Designing a minibinder against a winged helix protein

The target is a winged helix DNA-binding domain-containing protein from Actinomycetes, and the sequence used here may be a single domain of it. The site is a largely helical surface, where nonpolar side chains lie between glutamates, together with a neighboring strand and loop.

Target sequence: MGLFRRPSASASSVPPDLLAALALERGERLLGAHSTSTRAGAAWLLATTHRLGLGSASEGLLWLRPWHEVDQASWQREARTLAVTFVDSSRVQQYPLDEATHFLQVFRERVQASVVAAVDLALSGPRKARAVIRADLRTGDLVEQVVLGRGTRPSPEIDEIAAAVLVGLREEVGLPPARG

Starting binder, 63 residues long: MLSPEFRRFEERFLREYRRVRSREGRRELWNERMTELVKEFRRRGLPKEELEERFRELRRELR

Computed backbone of the complex, before any changes:
Amino acid sequence: MGLFRRPSASASSVPPDLLAALALERGERLLGAHSTSTRAGAAWLLATTHRLGLGSASEGLLWLRPWHEVDQASWQREARTLAVTFVDSSRVQQYPLDEATHFLQVFRERVQASVVAAVDLALSGPRKARAVIRADLRTGDLVEQVVLGRGTRPSPEIDEIAAAVLVGLREEVGLPPARG
Amino acid sequence: MLSPEFRRFEERFLREYRRVRSREGRRELWNERMTELVKEFRRRGLPKEELEERFRELRRELR
């Protein structure tokens, strides 16, 4: 019995089967990982050069998404929780993290690297939405997105305004017109 | 296919756009004016296919 009660230096070690389940592609590397929890119990956030994943030893990978599908995140210091919003939903996902400075730095850097251009849409009332061009960090391909703010419902008006704005953004970043 | 008032709107826009010298200013003008056009098409119930054609035509004029 040692005199010290310290966790292993790799206390956030990822279960080997979960690492294998990432099926990292050629040129893809794991940049960071951190323990977290879900309603089902203990879990791990996994950040690679290309993708963000969530998984557990008992269930394997629950999801695995490219960085360009992550819209934004904030660190809620008092709650010690990473709040994440994905491009396709305004619902905030919350991941408790402990002592996660390195993981948060990796996370923020990857999200920032995926954004090429973004513009807020001019909408009436309290509605919020953005037109965004992001890069798939695996391939360099650009994708166009409409990201809804919290409390903003999808609507044809938003889609049509975003399409208009994206026409101009596309040309600014050097993309060809959406059609020939 | 355009009513005279839409044609006047577009002609005014093209003149304004050509006078703006900065990339950011042109982006802001495009976004503002095309947002106005979208809202007006929707208010009148005009088809989105025609709106898309207006975007294509205006970009051709600006090239």

Every structure and outcome here is computed, and none is measured. Residues numbered above 100 belong to the target, and all others named belong to the binder. The helical part of the site runs from P156 to E172, the strand from A118 to D120, and the loop from L121 to S124. The binder faces them with its second and third helices. Each candidate is made from the best design so far and compared with it, beginning with the starting binder.

W30, in the binder's helix 2, hydrogen-bonds to the backbone of target A164 and rests against V167. True or false: the W30F variant is predicted to bind less tightly than the starting design. True, and the mutation is dropped. The model finds no reliable placement for this candidate. Phenylalanine is aromatic but smaller and lacks the indole NH, so losing the hydrogen bond is a likely cause.

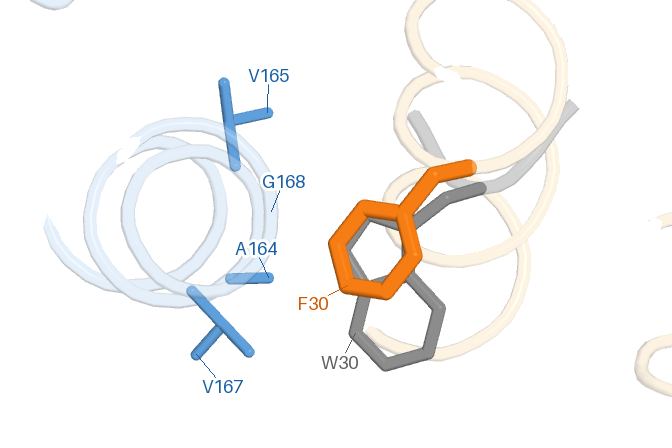
W30F beside target A164, V165, V167 and G168, with the old side chain in gray, the new one in orange and the target's residues in blue. Here and below, any dashes link polar atoms that lie close in one sampled model; the text goes by what most predictions agree on, which may be fewer bonds.

V38 in helix 2 touches target E160 and I161, while the terminal R63 forms a salt bridge with E171. Is it true, as a colleague thinks, that V38L with R63K binds more poorly? Yes, predicted binding is far poorer, and the binder's position becomes uncertain. Leucine may crowd the target helix, or lysine may pair less well with E171, but the two effects cannot be separated.

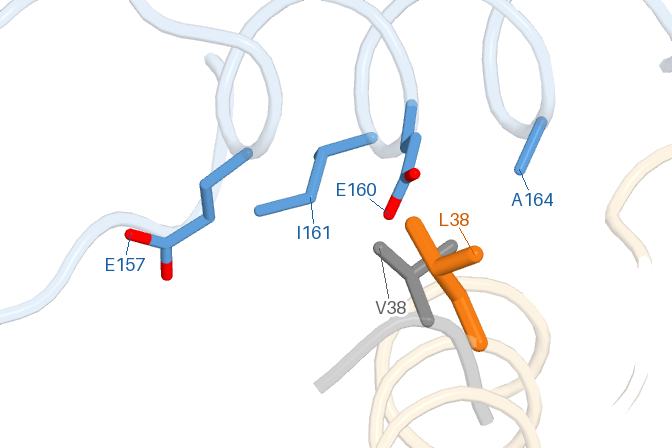
V38L with target E157, E160, I161 and A164.

In helix 2, N31 lies against target V165 and T35 against I161. Do N31Q and T35M together improve complementarity? No, modelled binding worsens. Q31 hydrogen-bonds to the backbones of D120 and A122 and touches L121, A122, I161 and V165, while M35 meets E157 and I161. Elsewhere, W30 and M34 gain packing against A164, and L51 against E160. However, W30 loses V167, V38 loses I161 and R42 loses P156. The longer side chains may shift the binder enough to cost more than they add.

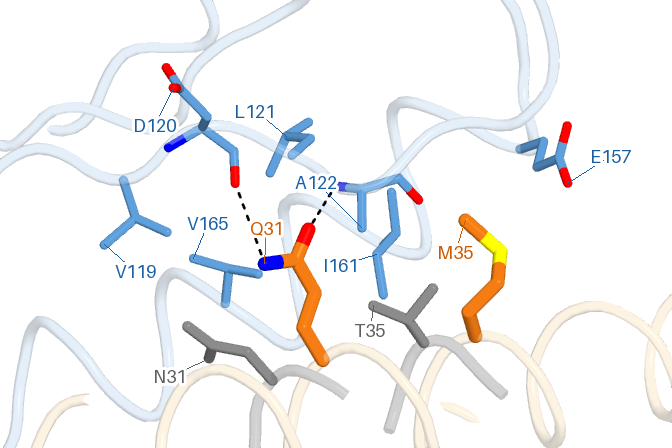
N31Q and T35M among target V119, D120, L121, A122, E157, I161 and V165.

R27 lies against target E172 and forms a salt bridge with it, whereas K39, further along helix 2, only grazes A122, S124, E157 and I161. Do R27T and K39A make a weaker binder? Yes, a much weaker one is predicted, with no dependable bound structure. Removing two positive charges near an acidic surface is a plausible cause, though neither mutation is tested alone.

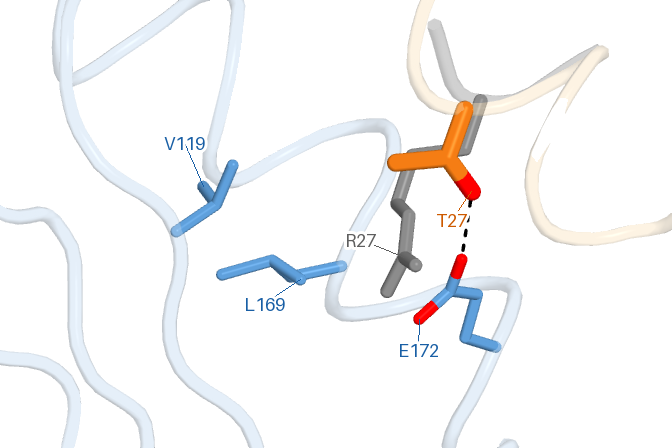
R27T near target V119, L169 and E172.

R42 in helix 2 stretches across target P156, E157 and E160, forming a salt bridge with the last, and R63 pairs with E171. With R42A and R63Q, is binding increased, decreased or unchanged? It is greatly decreased in the prediction, and the new contacts cannot be read reliably. Neither replacement is charged, so the binder probably loses a salt bridge at each end of the site.

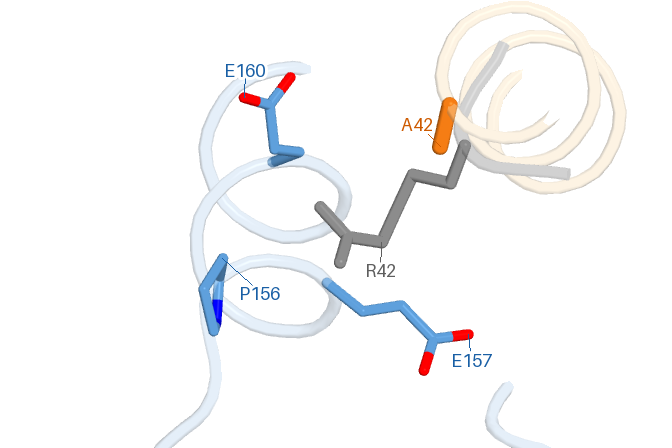
R42A with target P156, E157 and E160.

V38I enlarges the side chain touching target E160 and I161, and R42E reverses the charge facing P156, E157 and E160. True or false: this candidate is expected to bind less tightly than the best design so far. True, by a wide margin. No trustworthy complex emerges. A glutamate would likely repel E157 and E160, although the extra bulk at position 38 may contribute too.

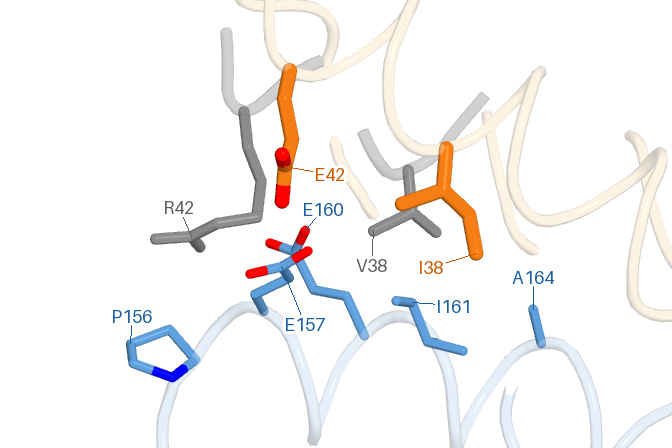
R42E and V38I facing target P156, E157, E160, I161 and A164.

R23Y changes a helix 2 residue that only brushes target E172, and R42M replaces the arginine spanning P156, E157 and E160. A colleague expects poorer binding from the pair; does the prediction agree? Yes, computed binding is poorer. Y23 makes no lasting contact. M42 still touches all three of the arginine's neighbors but forms no salt bridge, and binder K48 now reaches E160. Methionine seems to supply the packing without the polar interaction, though R23Y may share responsibility.

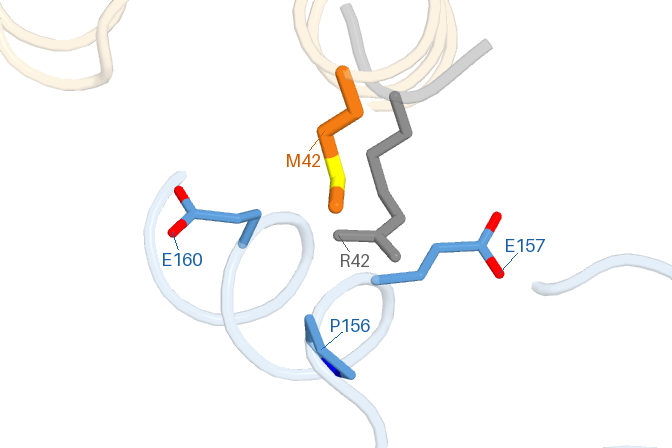
R42M beside target P156, E157 and E160.

W30N puts a small amide in place of the ring that bonds to target A164 and leans on V167. Does it improve the fit at the interface? No, predicted binding worsens sharply, and the binder cannot be placed with confidence. Asparagine can donate a hydrogen bond but has little reach or nonpolar surface. Taken with W30F, this suggests that the position needs both a large ring and a donor.

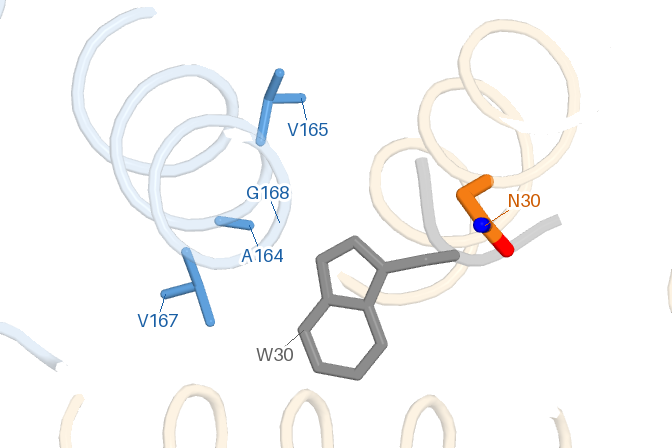
W30N with target A164, V165, V167 and G168.

R42V places a short, branched side chain where arginine meets target P156, E157 and E160. Does this weaken the binder? Yes, severely, according to the model, which settles on no clear arrangement. Valine cannot form the salt bridge and is probably too short to cover the same surface.

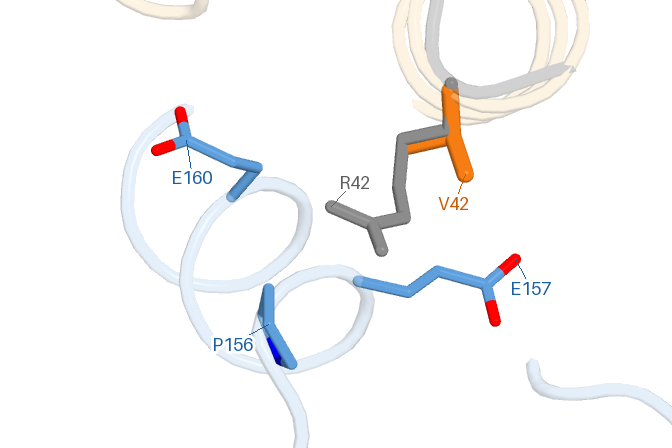
R42V near target P156, E157 and E160.

R42K keeps a positive charge at the position that pairs with target E160 and touches P156 and E157. Should its effect on binding be classed as an increase, a decrease or no change? A large decrease is predicted, and the bound geometry is uncertain. Charge alone appears insufficient. Arginine reaches further than lysine, and its flat guanidinium group can both pack against a surface and donate paired hydrogen bonds to a carboxylate.

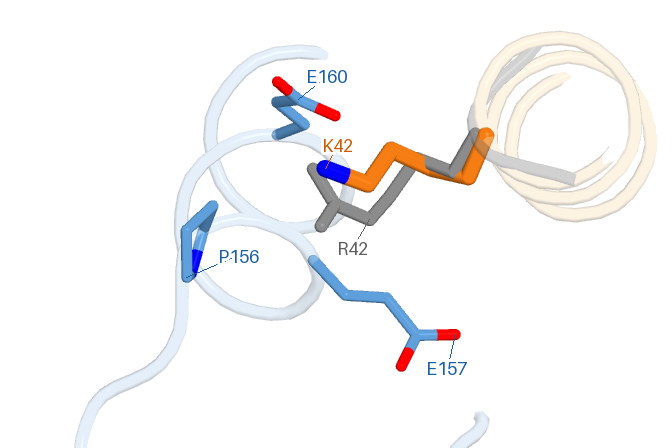
R42K with target P156, E157 and E160.

T35 touches target I161, and T35I keeps its branched shape while making it larger and fully nonpolar. True or false: this variant is predicted to bind less tightly. True, far less tightly, with no reliable structure to inspect. A hydrophobic neighbor does not guarantee room for more hydrocarbon. Space may be tight here, or the threonine hydroxyl may matter in a way the contacts do not show.

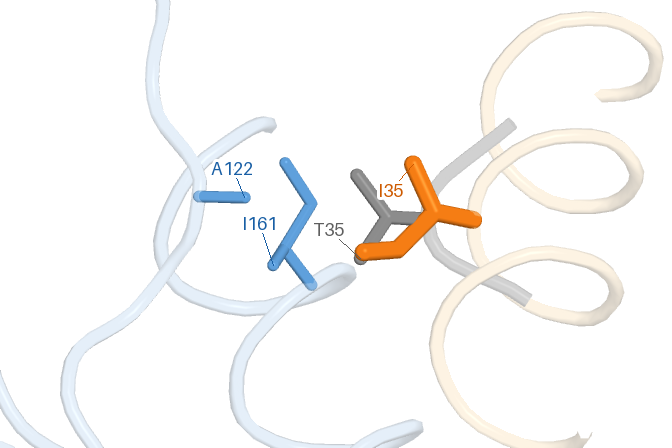
T35I beside target A122 and I161.

R42A, this time alone, cuts the side chain lying across target P156, E157 and E160 back to a methyl group. Would a colleague be justified in expecting poorer binding even with R63 intact? Yes, modelled binding is far poorer, and the complex is again ill defined. This mutation is enough to cause a large loss without R63Q, presumably because it removes both packing and the salt bridge.

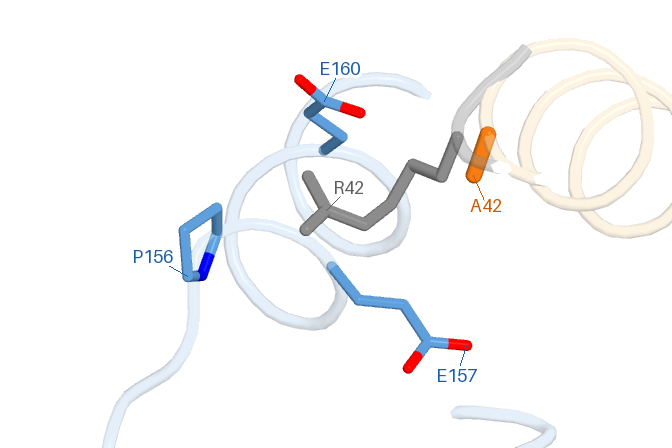
The single mutation R42A with target P156, E157 and E160.

M34 in helix 2 only skims target A164, and L51 in helix 3 has no consistent contact with the target. Do M34L and L51K make the surfaces more complementary? No, predicted binding becomes much worse, and no convincing placement is found. The target contacts do not explain this. One possibility is that these residues help hold the binder's own helices together.

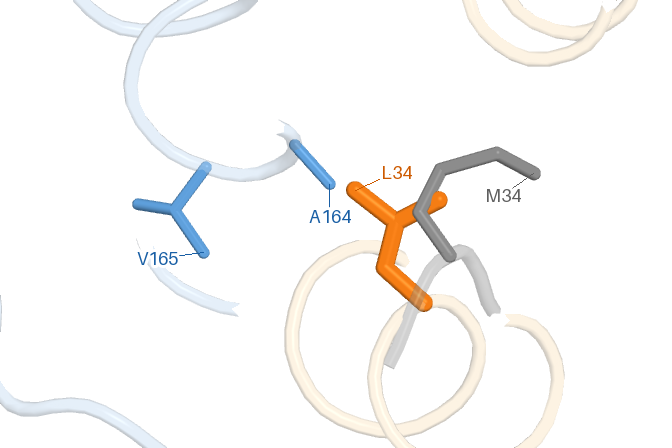
M34L near target A164 and V165.

T35F puts an aromatic ring where threonine meets target I161. Is the result a weaker binder? Yes, the prediction is far weaker and leaves the interface unresolved. Isoleucine, phenylalanine and methionine (the last alongside N31Q) are all larger and less polar than threonine, and all appear in losing candidates. That fits either limited room or a need for the hydroxyl.

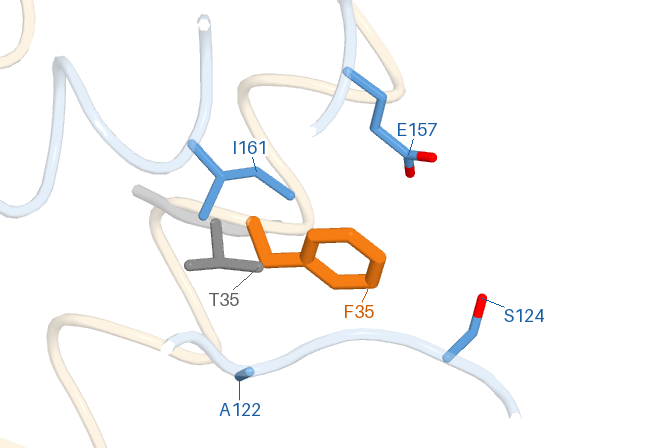
T35F among target A122, S124, E157 and I161.

N31K lengthens the helix 2 side chain that touches target V165 and gives it a positive charge. Against the starting design, still the best so far, is binding increased, decreased or unchanged? Predicted binding is increased, and N31K is carried forward. K31 keeps V165, reaches V119 and hydrogen-bonds to the backbone of D120. R27 gains contact with L169 and W30 with G168, although R59 in helix 3 loses its salt bridge to E171. Lysine probably helps by spanning the target's helix and strand. Glutamine also reached D120, so either that bond is not enough or T35M masked its benefit.

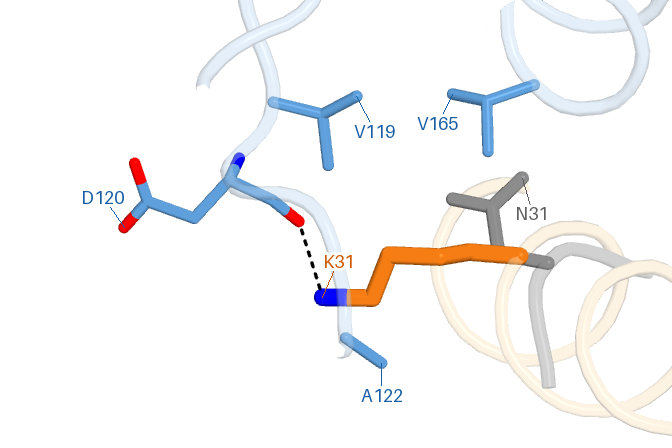
N31K with target V119, D120, A122 and V165.

In helix 3 of the N31K design, F55 rests against target A164 and V167, while R54 makes no stable contact. True or false: adding R54K and F55I is predicted to loosen binding. False; modelled binding is tighter, and both mutations are kept. K54 still has no regular partner on the target, and I55 touches the same residues as phenylalanine did. M34 now packs against A164, and the salt bridge from R59 to E171 returns. The smaller isoleucine may let its neighbors settle closer, but the gain cannot be assigned to either mutation alone.

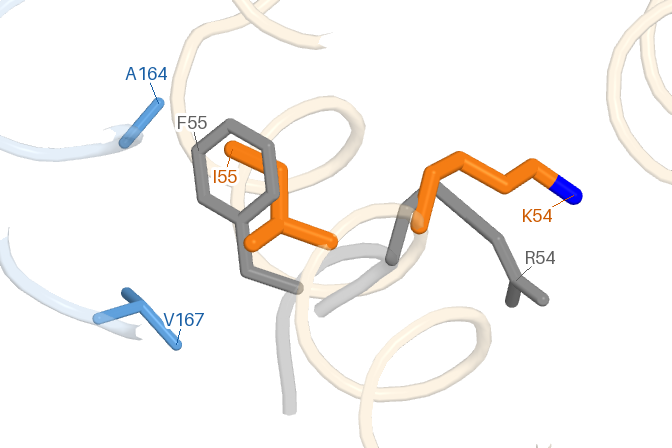
F55I and R54K with target A164 and V167.

In the design carrying N31K, R54K and F55I, R42 still covers target P156, E157 and E160 and pairs with the last. A colleague suspects that R42K binds more poorly in this setting; is that so? Yes, the predicted loss is large, and arginine stays. K42 keeps the salt bridge with E160 and touches E157, but no longer packs against P156 or E160. This supports the inference that arginine's shape matters along with its charge.

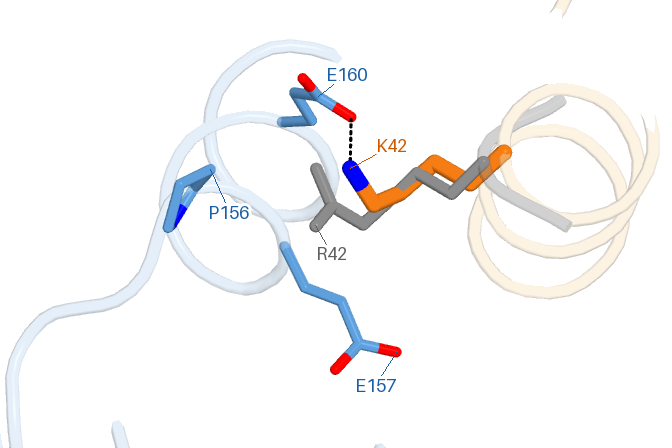
R42K facing target P156, E157 and E160.

In the best design so far, R27 lies against target V119 and L169 and forms a salt bridge with E172. Does R27Y improve complementarity? No, computed binding worsens greatly, and the mutation is dropped. Y27 touches L169 and E172 but loses both V119 and the salt bridge. A rigid, neutral ring seems a poor substitute for a flexible chain with a charged tip.

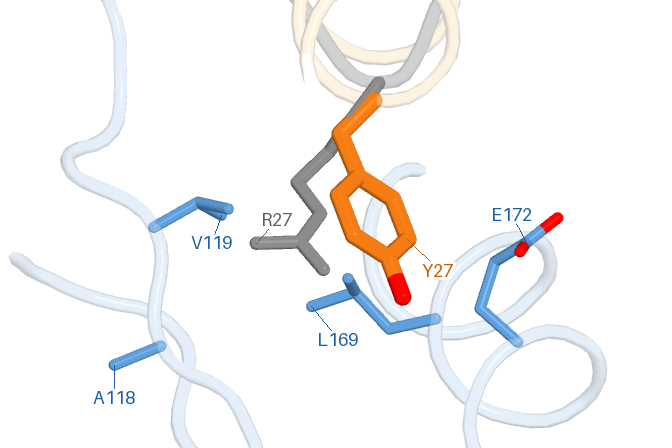
R27Y among target A118, V119, L169 and E172.

The best design overall carries N31K, R54K and F55I. It is predicted to bind far better than the starting design, and its interface is modelled with confidence.

Final sequence: MLSPEFRRFEERFLREYRRVRSREGRRELWKERMTELVKEFRRRGLPKEELEEKIRELRRELR

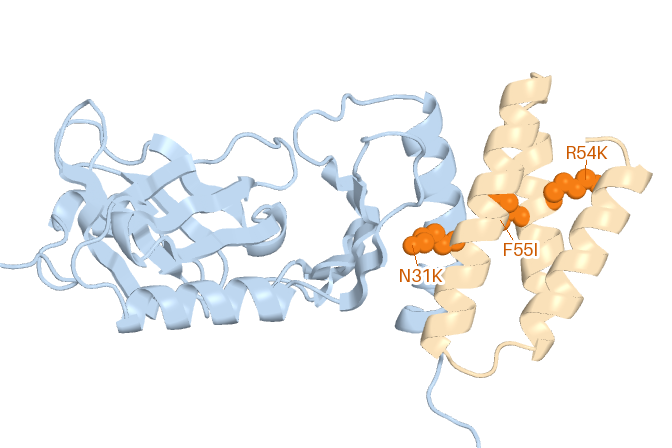
The final complex, with the target in pale blue, the binder in pale orange and the side chains changed by N31K, R54K and F55I as orange spheres.

The predictions favor a binder that covers this site's nonpolar middle and meets the glutamates at both ends with arginines. R42 pairs with target E160 while lying across P156 and E157, and R27 pairs with E172 while touching V119 and L169. R59 and R63 both pair with E171, though their individual contributions are untested. In the middle, the predictions favor tryptophan at position 30, which bonds to the A164 backbone and covers V165, V167 and G168. They also favor lysine at position 31, which bonds to the D120 backbone and lies along V119, L121 and V165.

Around these, the favored design uses side chains of modest size: T35 against target A122 and I161, V38 against E160 and I161, M34 against A164, and I55 against A164 and V167. The evidence for the last three comes only from paired mutations. The predictions argue against shrinking W30, putting larger nonpolar residues at position 35, or replacing R27 or R42. At position 42, even lysine, which keeps the charge, is predicted to bind far more weakly.